A nanobody against an AsnC family regulator from Ktedonobacter

The starting design is a 125-residue nanobody that sets its CDR2 and CDR3 loops against a helix and a strand of its target, an AsnC family transcriptional regulator from Ktedonobacter. All structures and binding effects here come from computation, not measurement.

Target: MPKESRGELDQIDREIVRLLEKDARLSFAALGRKVHLSLSAVAERVRKLEDTGVVTGYHAAIDATKVGLGVQAILRIAADKEHCQRVAALAEQTPEVREGYQITGEDSYVLIIAVRSVEHLGQIVKNFGELGEVSTSVILGRVGPKAQ

Starting design: QVQLVESGGGVVQTGDSLMLSCTVSGHDFDIDVVGWFRQTPRKQREFVAAISILFGFTIYGNSVKGRFTVSRDNAKNMVYLRMNSLKPEDTAVYFCAVGTRWSKKGFKASRFDYWGQGTQVTVSS

Predicted complex (target, then binder):
Amino acid sequence: MPKESRGELDQIDREIVRLLEKDARLSFAALGRKVHLSLSAVAERVRKLEDTGVVTGYHAAIDATKVGLGVQAILRIAADKEHCQRVAALAEQTPEVREGYQITGEDSYVLIIAVRSVEHLGQIVKNFGELGEVSTSVILGRVGPKAQ
Amino acid sequence: QVQLVESGGGVVQTGDSLMLSCTVSGHDFDIDVVGWFRQTPRKQREFVAAISILFGFTIYGNSVKGRFTVSRDNAKNMVYLRMNSLKPEDTAVYFCAVGTRWSKKGFKASRFDYWGQGTQVTVSS
Repeated sequence: MPKESRGELDQIDREIVRLLEKDARLSFAALGRKVHLSLSAVAERVRKLEDTGVVTGYHAAIDATKVGLGVQAILRIAADKEHCQRVAALAEQTPEVREGYQITGEDSYVLIIAVRSVEHLGQIVKNFGELGEVSTSVILGRVGPKAQ
Repeated sequence: QVQLVESGGGVVQTGDSLMLSCTVSGHDFDIDVVGWFRQTPRKQREFVAAISILFGFTIYGNSVKGRFTVSRDNAKNMVYLRMNSLKPEDTAVYFCAVGTRWSKKGFKASRFDYWGQGTQVTVSS
């Protein structure tokens, strides 16, 4: 297969990705200076990274507590075979679910929840409790590297 | 580590009320459910009632629904089972237990990780 024919990243592509991970608001001009390419050459590379799905999107990192979502939790849900699709559908319909993953093991799903209060969290837990067994862990804080 | 101590058992007459207490020590904030089970000789433990510690949700076994009430006092780390209109068939050893999962579908004893020693309740004719 020709080296440049698809999803292979060259060294310049990898550096562009690294720079964007640290500061997604870099202009193409600034990015070009850092990787020693013209603005148009950088723009073409970034477009290809977006089109091929290497760059999946750009998002602000938001402190949920400062927008009124003062309680965060992890739900682990064990659901039997006939209820798994209903759990997934409910998660998609539930705005309080910030992230959701289907996982291997005893539990079928892990959901990251952001809500206004413990009472609000209880309402979410009750809904999923109709479909499976729910373990709730309230998030007390983040650890590890800070978001970009 | 979690430890549970039941108290309040005894001998009562048919129609009486009795309140059992469960003191939970070593409890951490990720414990979701305290349950009450009962056992007679030669039978498996029967689910009686459960309460979510964090949310206050309750659920009851069919044989006790409407007669028994489970409640909590989180400041004292205690869970209570008030048993009204007692019948001879309520005679059993009553256990409290702690698990981490909530469900509206009822509870099996195998879902609970820590158990108390039990307290005897005897209901005379």

Numbering is sequential along each chain, with no antibody scheme. In CDR2, Phe55 lies against target Val118, Leu121, Gly122, Val125 and Thr136, flanked by binder Leu54 and Phe57. In CDR3, Trp102 and Lys104 form backbone hydrogen bonds with target Val134 and Gly129, while Arg101, Lys104 and Arg111 pair with acidic target side chains. Each design is compared with the baseline, the best design so far.

The first design changes phenylalanine 29 to serine, phenylalanine 57 to asparagine and threonine 100 to serine. Phe29 has no steady contact, Phe57 rests on target Gly122 and Lys126, and Thr100 grazes the target strand. This variant is predicted to lose much of its affinity. It cannot be placed reliably, so contacts offer no explanation.

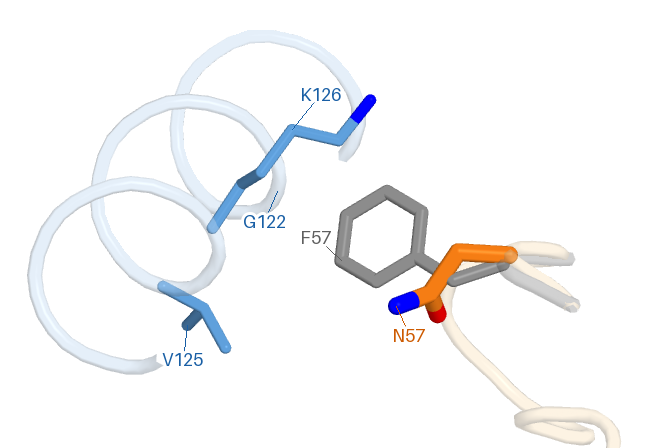
Phenylalanine 57 to asparagine, overlaid on the baseline pose near target Gly122 and Lys126, with the old side chain gray, the new orange and the target blue. In every panel, a dashed line is a polar contact in that particular model; the discussion ignores those that don't recur across predictions.

Next come aspartate 30 to tyrosine, threonine 100 to glycine and arginine 101 to glutamine. Asp30 and Thr100 only brush the strand, while Arg101 forms a salt bridge with target Asp107. Binding is expected to be far looser. No dependable pose emerges, and the missing positive charge is one possible cause.

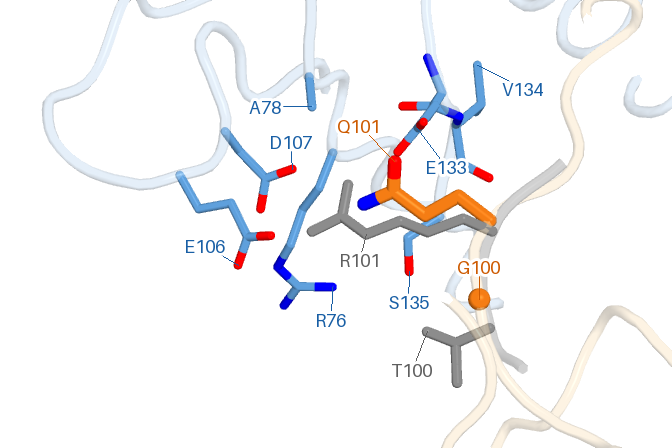
Arginine 101 to glutamine and threonine 100 to glycine, overlaid on the baseline pose near target Asp107 and Glu133.

Aspartate 32 to glutamine alters a CDR1 residue with no lasting target contact. With this replacement, the nanobody is predicted to bind better. Gln32 hydrogen-bonds to target Ser135 and the Thr136 backbone, and binder Thr100 gains a backbone hydrogen bond to Ser135. The longer, neutral amide probably reaches partners that aspartate cannot. This design becomes the baseline.

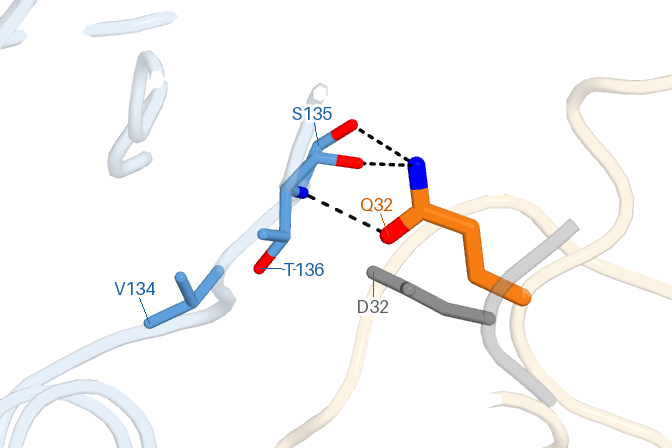
Aspartate 32 to glutamine, beside target Val134, Ser135 and Thr136.

Another design combines leucine 54 to glutamine, threonine 100 to leucine and arginine 111 to asparagine. The old residues contact target Val118, Ser135 and Glu133, respectively. Predicted affinity falls steeply. The pose is uncertain, though giving up both a hydrophobic contact and a salt bridge could be costly.

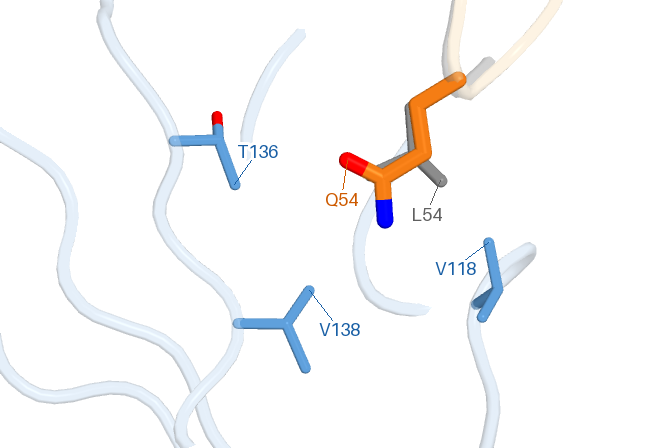
Leucine 54 to glutamine, overlaid on the baseline pose near target Val118 and Val138.

Phenylalanine 57 to isoleucine removes the ring lying on target Gly122 and Lys126. The modelled complex is looser than the baseline. Ile57 touches only Lys126, and a new hydrogen bond from binder Lys105 to target His83 does not compensate. A side chain branched close to the backbone may fit this helix surface less well.

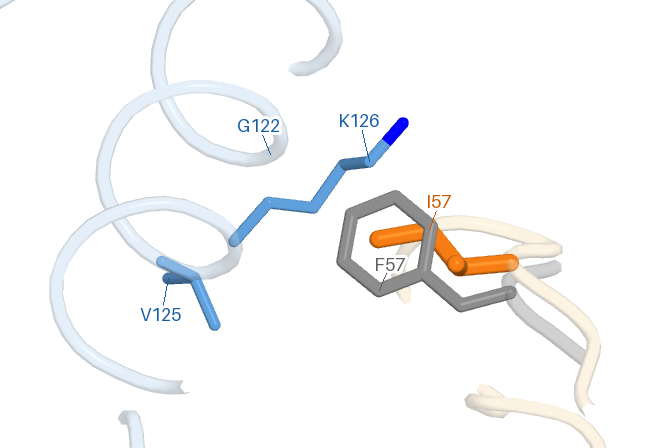
Phenylalanine 57 to isoleucine, beside target Gly122, Val125 and Lys126.

Serine 103 to leucine enlarges a residue touching target Glu133. If it is made, the nanobody is expected to bind far worse. Leu103 still meets Glu133, but binder Lys104 loses its backbone hydrogen bond with target Gly129, suggesting that the added bulk displaces the loop.

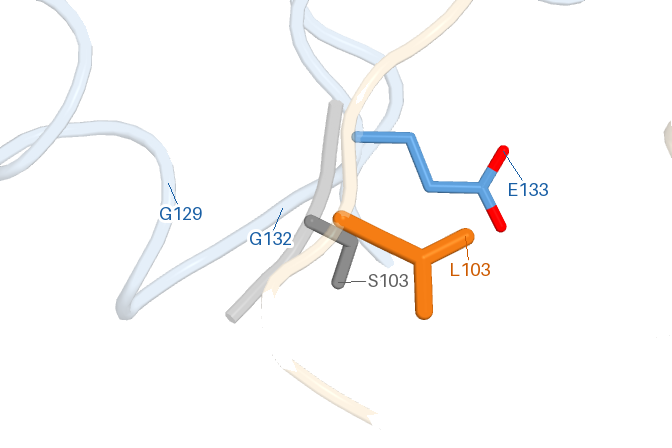
Serine 103 to leucine, beside target Gly129, Gly132 and Glu133.

Arginine 101 to valine replaces a side chain that pairs with target Asp107 and lies along Glu133 and Val134. The variant suffers a large predicted loss of affinity. It has no reliable pose, plausibly because valine offers this acidic patch neither reach nor charge.

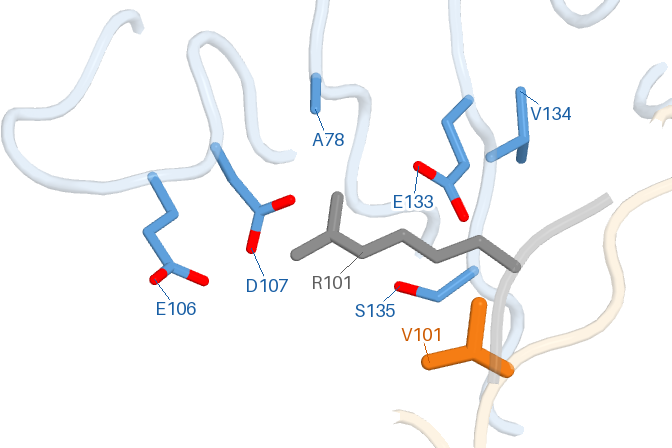
Arginine 101 to valine, near target Glu106, Asp107 and Glu133.

The next design changes arginine 101 to lysine, lysine 104 to arginine and arginine 111 to isoleucine. The originals form salt bridges with target Asp107, Glu130 and Glu133, respectively. Computed binding is far looser. No pose is trustworthy, and retaining positive charge at 101 and 104 is evidently insufficient in this combination.

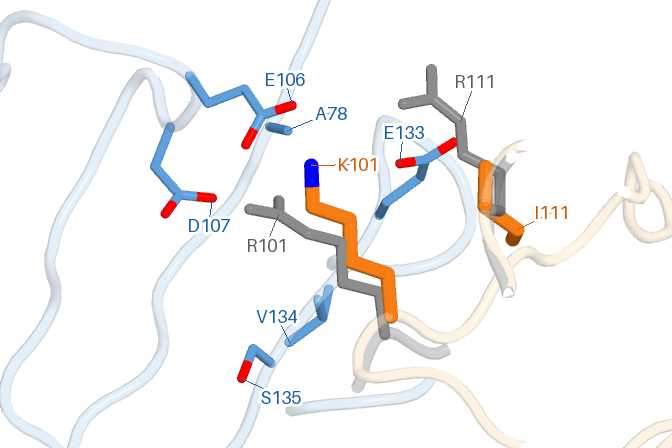
Arginine 101 to lysine and arginine 111 to isoleucine, overlaid on the baseline pose near target Asp107 and Glu133.

Arginine 101 to glutamine now appears alone, again replacing the partner of target Asp107. With it, the nanobody is predicted to bind far worse and finds no convincing pose. Since polar glutamine fares like nonpolar valine, the position probably needs arginine's charge, its reach, or both.

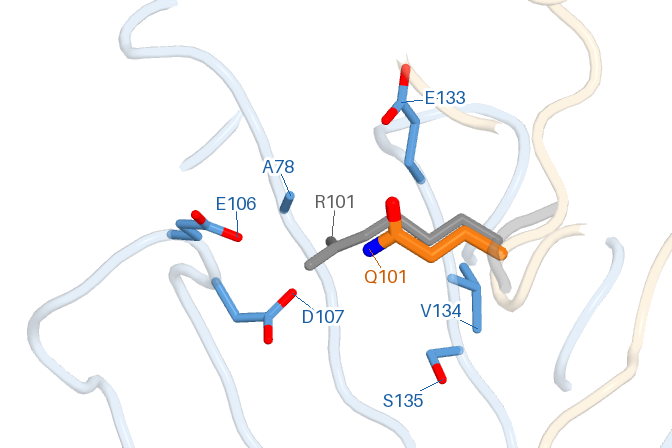
Arginine 101 to glutamine, near target Glu106, Asp107 and Glu133.

Phenylalanine 57 to leucine comes with threonine 100 to arginine and lysine 104 to serine. Phe57 covers target Gly122 and Lys126, Thr100 bonds to target Ser135, and Lys104 engages target Gly129 and Glu130. This variant gains predicted affinity and becomes the baseline, with Gln32 retained.

Ser104 gives up the salt bridge but keeps the Gly129 bond and adds one to the backbone of target Lys126, perhaps because a small hydroxyl can approach the helix closely. Leu57 touches only Lys126, and Arg100 keeps the backbone bond. Binder Arg101, Trp102 and Lys105 gain packing against target Ser135, Val125 and Glu130, respectively. CDR3 may be seated more snugly, but no single replacement can take the credit.

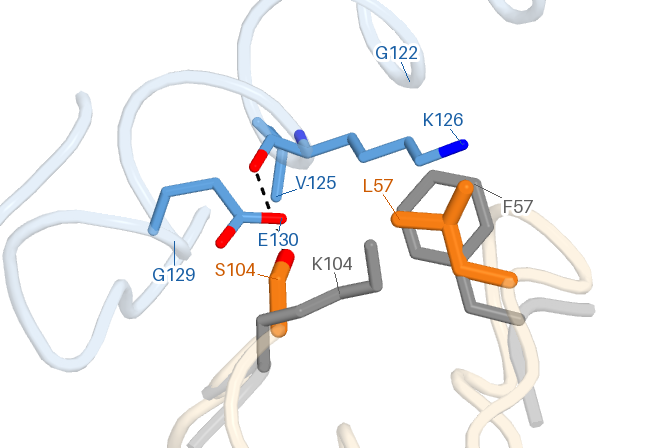
Lysine 104 to serine and phenylalanine 57 to leucine, beside target Gly122, Lys126, Gly129 and Glu130.

Leucine 57 to proline alters a residue resting on target Lys126. The complex is expected to be far looser. Pro57 makes no steady contact, and binder Gln32, Leu54 and Phe55 lose packing against target Ser135, Val118 and Val125. Proline restricts the backbone and lacks an amide hydrogen, so it may distort CDR2 and shift the wider interface.

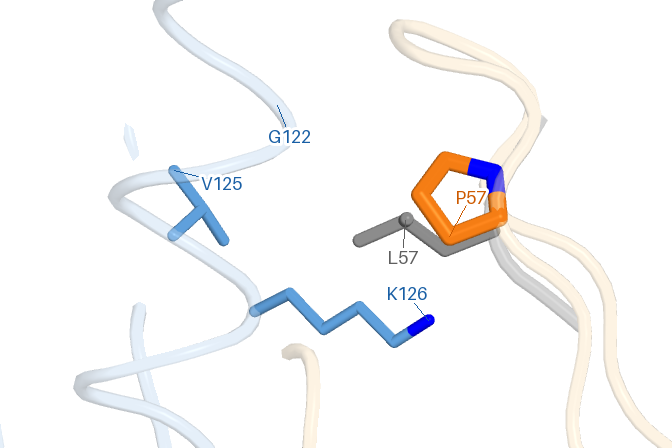
Leucine 57 to proline, near target Gly122, Val125 and Lys126.

Arginine 100 to methionine, serine 104 to tyrosine and arginine 111 to lysine change residues bonded to target Ser135, the helix backbone and Glu133, respectively. If all are made, predicted binding is far worse. Met100 and Lys111 preserve their predecessors' contacts, but Tyr104 lacks the hydrogen bond to target Lys126, and binder Arg101 and Trp102 lose their recently gained packing. The bulky ring may unseat the loop, though its effect is not isolated.

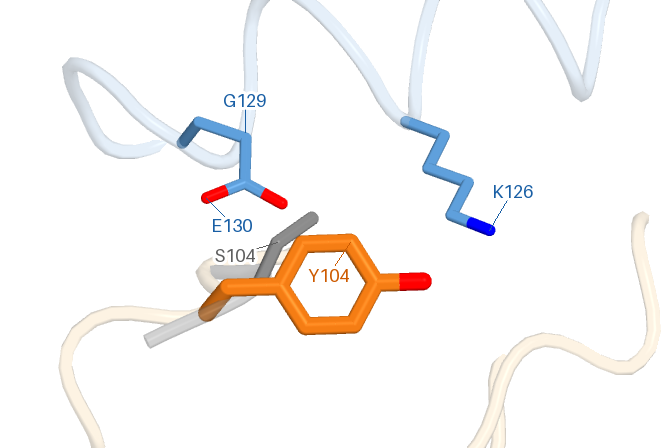
Serine 104 to tyrosine, beside target Lys126, Gly129 and Glu130.

Serine 104 to glutamine, alone, replaces the hydroxyl bonded to the backbone of target Lys126. The variant is predicted to keep about the same affinity, and the baseline stays. Gln104 trades that bond for packing and retains the backbone bond with target Gly129, so the hydroxyl appears dispensable.

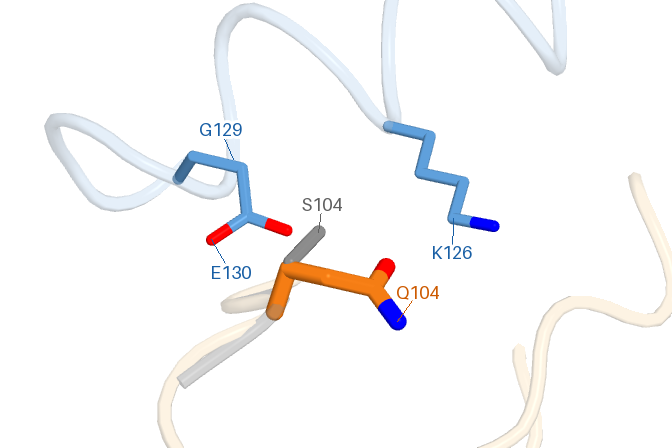
Serine 104 to glutamine, beside target Lys126, Gly129 and Glu130.

Next are aspartate 30 to asparagine, tryptophan 102 to lysine and lysine 105 to asparagine. Asp30 skims the strand, Trp102 contacts target Val125 and Val134, and Lys105 leans on target Glu130. Modelled binding is far looser, with no reliable pose. Loss of the large hydrophobic indole is a plausible but unproven cause.

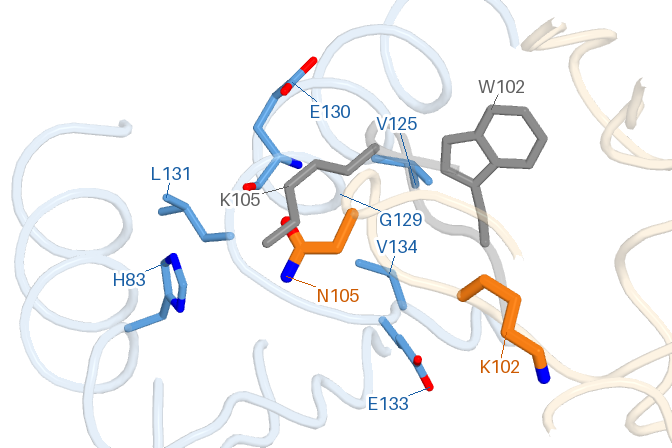
Tryptophan 102 to lysine and lysine 105 to asparagine, overlaid on the baseline pose near target Val125, Glu130 and Val134.

Aspartate 30 to tyrosine accompanies phenylalanine 55 to tyrosine and arginine 100 to glycine. Asp30 is peripheral, Phe55 covers the hydrophobic helix face, and Arg100 bonds to target Ser135. With these replacements, the nanobody is expected to bind far worse. Tyr55 hydrogen-bonds to target Thr136 but leaves Val118. Binder positions 32 and 100 lose their bonds to Ser135, and Arg101 loses a salt bridge that the baseline makes with target Glu106. Either a hydroxyl in a nonpolar site or glycine's flexibility could contribute.

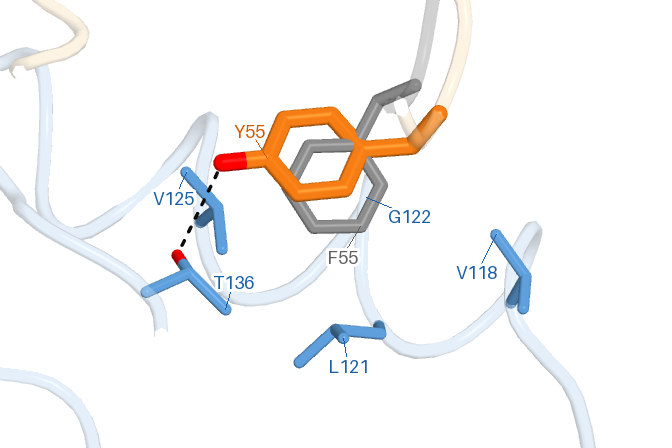
Phenylalanine 55 to tyrosine, among target Val118, Leu121, Val125 and Thr136.

Leucine 54 to isoleucine, phenylalanine 55 to leucine and serine 104 to lysine all affect contacts along the target helix, from Val118 to Glu130. The variant loses much of its predicted affinity. It cannot be placed with confidence, but the result hints that hydrophobic shape matters in CDR2.

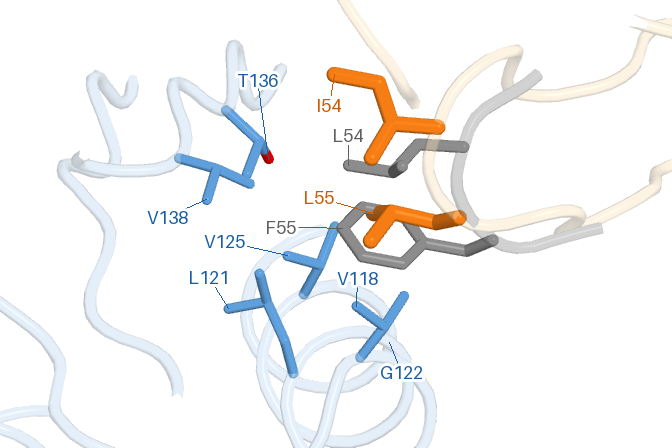
Phenylalanine 55 to leucine and leucine 54 to isoleucine, near target Val118, Leu121 and Val125.

Aspartate 30 to tyrosine returns with phenylalanine 55 to valine and serine 104 to tyrosine. Asp30 grazes the target strand, while Phe55 and Ser104 sit on the helix. Binding is computed to be far looser. Tyr30 has no steady contact, Val55 reaches only target Leu121 and Gly122, and binder Leu54 moves from target Val118 to Val138. Valine probably underfills the site, although Tyr104 may share the blame.

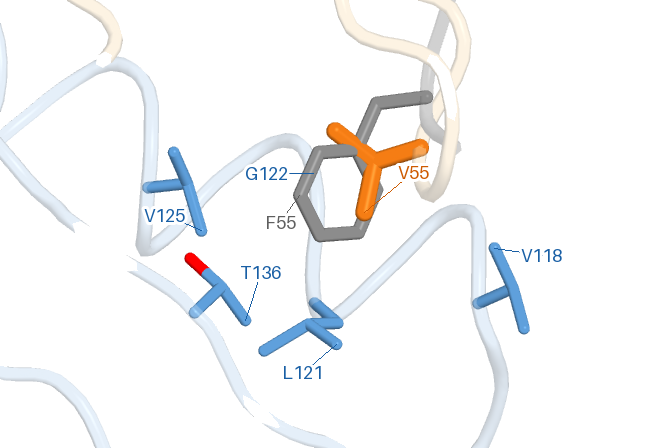
Phenylalanine 55 to valine, among target Val118, Leu121, Gly122 and Val125.

Serine 110 to glutamate is combined with arginine 111 to lysine and aspartate 113 to leucine. Of these, only Arg111 steadily contacts the target, at Glu133. If they are made, the nanobody is predicted to bind about equally well, so the baseline stays. Lys111 keeps the salt bridge, suggesting that either positive side chain serves, although binder Arg101 loses its pairing with target Glu106.

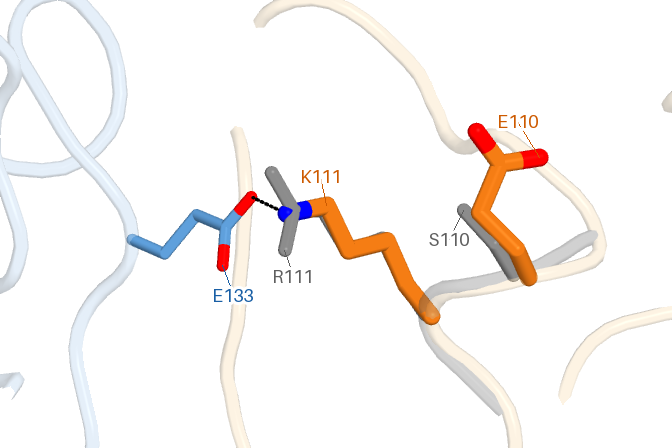
Arginine 111 to lysine and serine 110 to glutamate, with target Glu133.

The best design overall carries aspartate 32 to glutamine, phenylalanine 57 to leucine, threonine 100 to arginine and lysine 104 to serine. It is predicted to bind far better than the start, with moderate confidence in the modelled interface.

Final design: QVQLVESGGGVVQTGDSLMLSCTVSGHDFDIQVVGWFRQTPRKQREFVAAISILFGLTIYGNSVKGRFTVSRDNAKNMVYLRMNSLKPEDTAVYFCAVGRRWSSKGFKASRFDYWGQGTQVTVSS

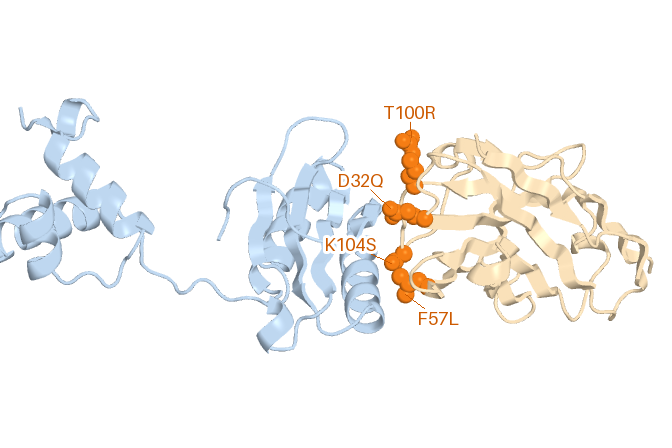
The final complex, with the target pale blue, the binder pale orange and side chains that differ from the start as orange spheres.

Against the target helix, the predictions favor hydrophobic CDR2 residues: Phe55 at the center, flanked by leucines at 54 and 57. Along the strand, they favor the amide of binder Gln32 and backbone hydrogen bonds from position 100 and Trp102, which also packs against target Val125. The target's acidic Glu106, Asp107 and Glu133 call for arginine at binder position 101 and arginine or lysine at 111. Serine or glutamine suits position 104, with its backbone bonded to target Gly129.

The predictions disfavor valine or glutamine at binder position 101, proline or isoleucine at 57, and leucine's bulk at 103. Replacing Leu54, Phe55 or Trp102, or putting tyrosine at 104, also looks risky, though that evidence comes only from combined replacements.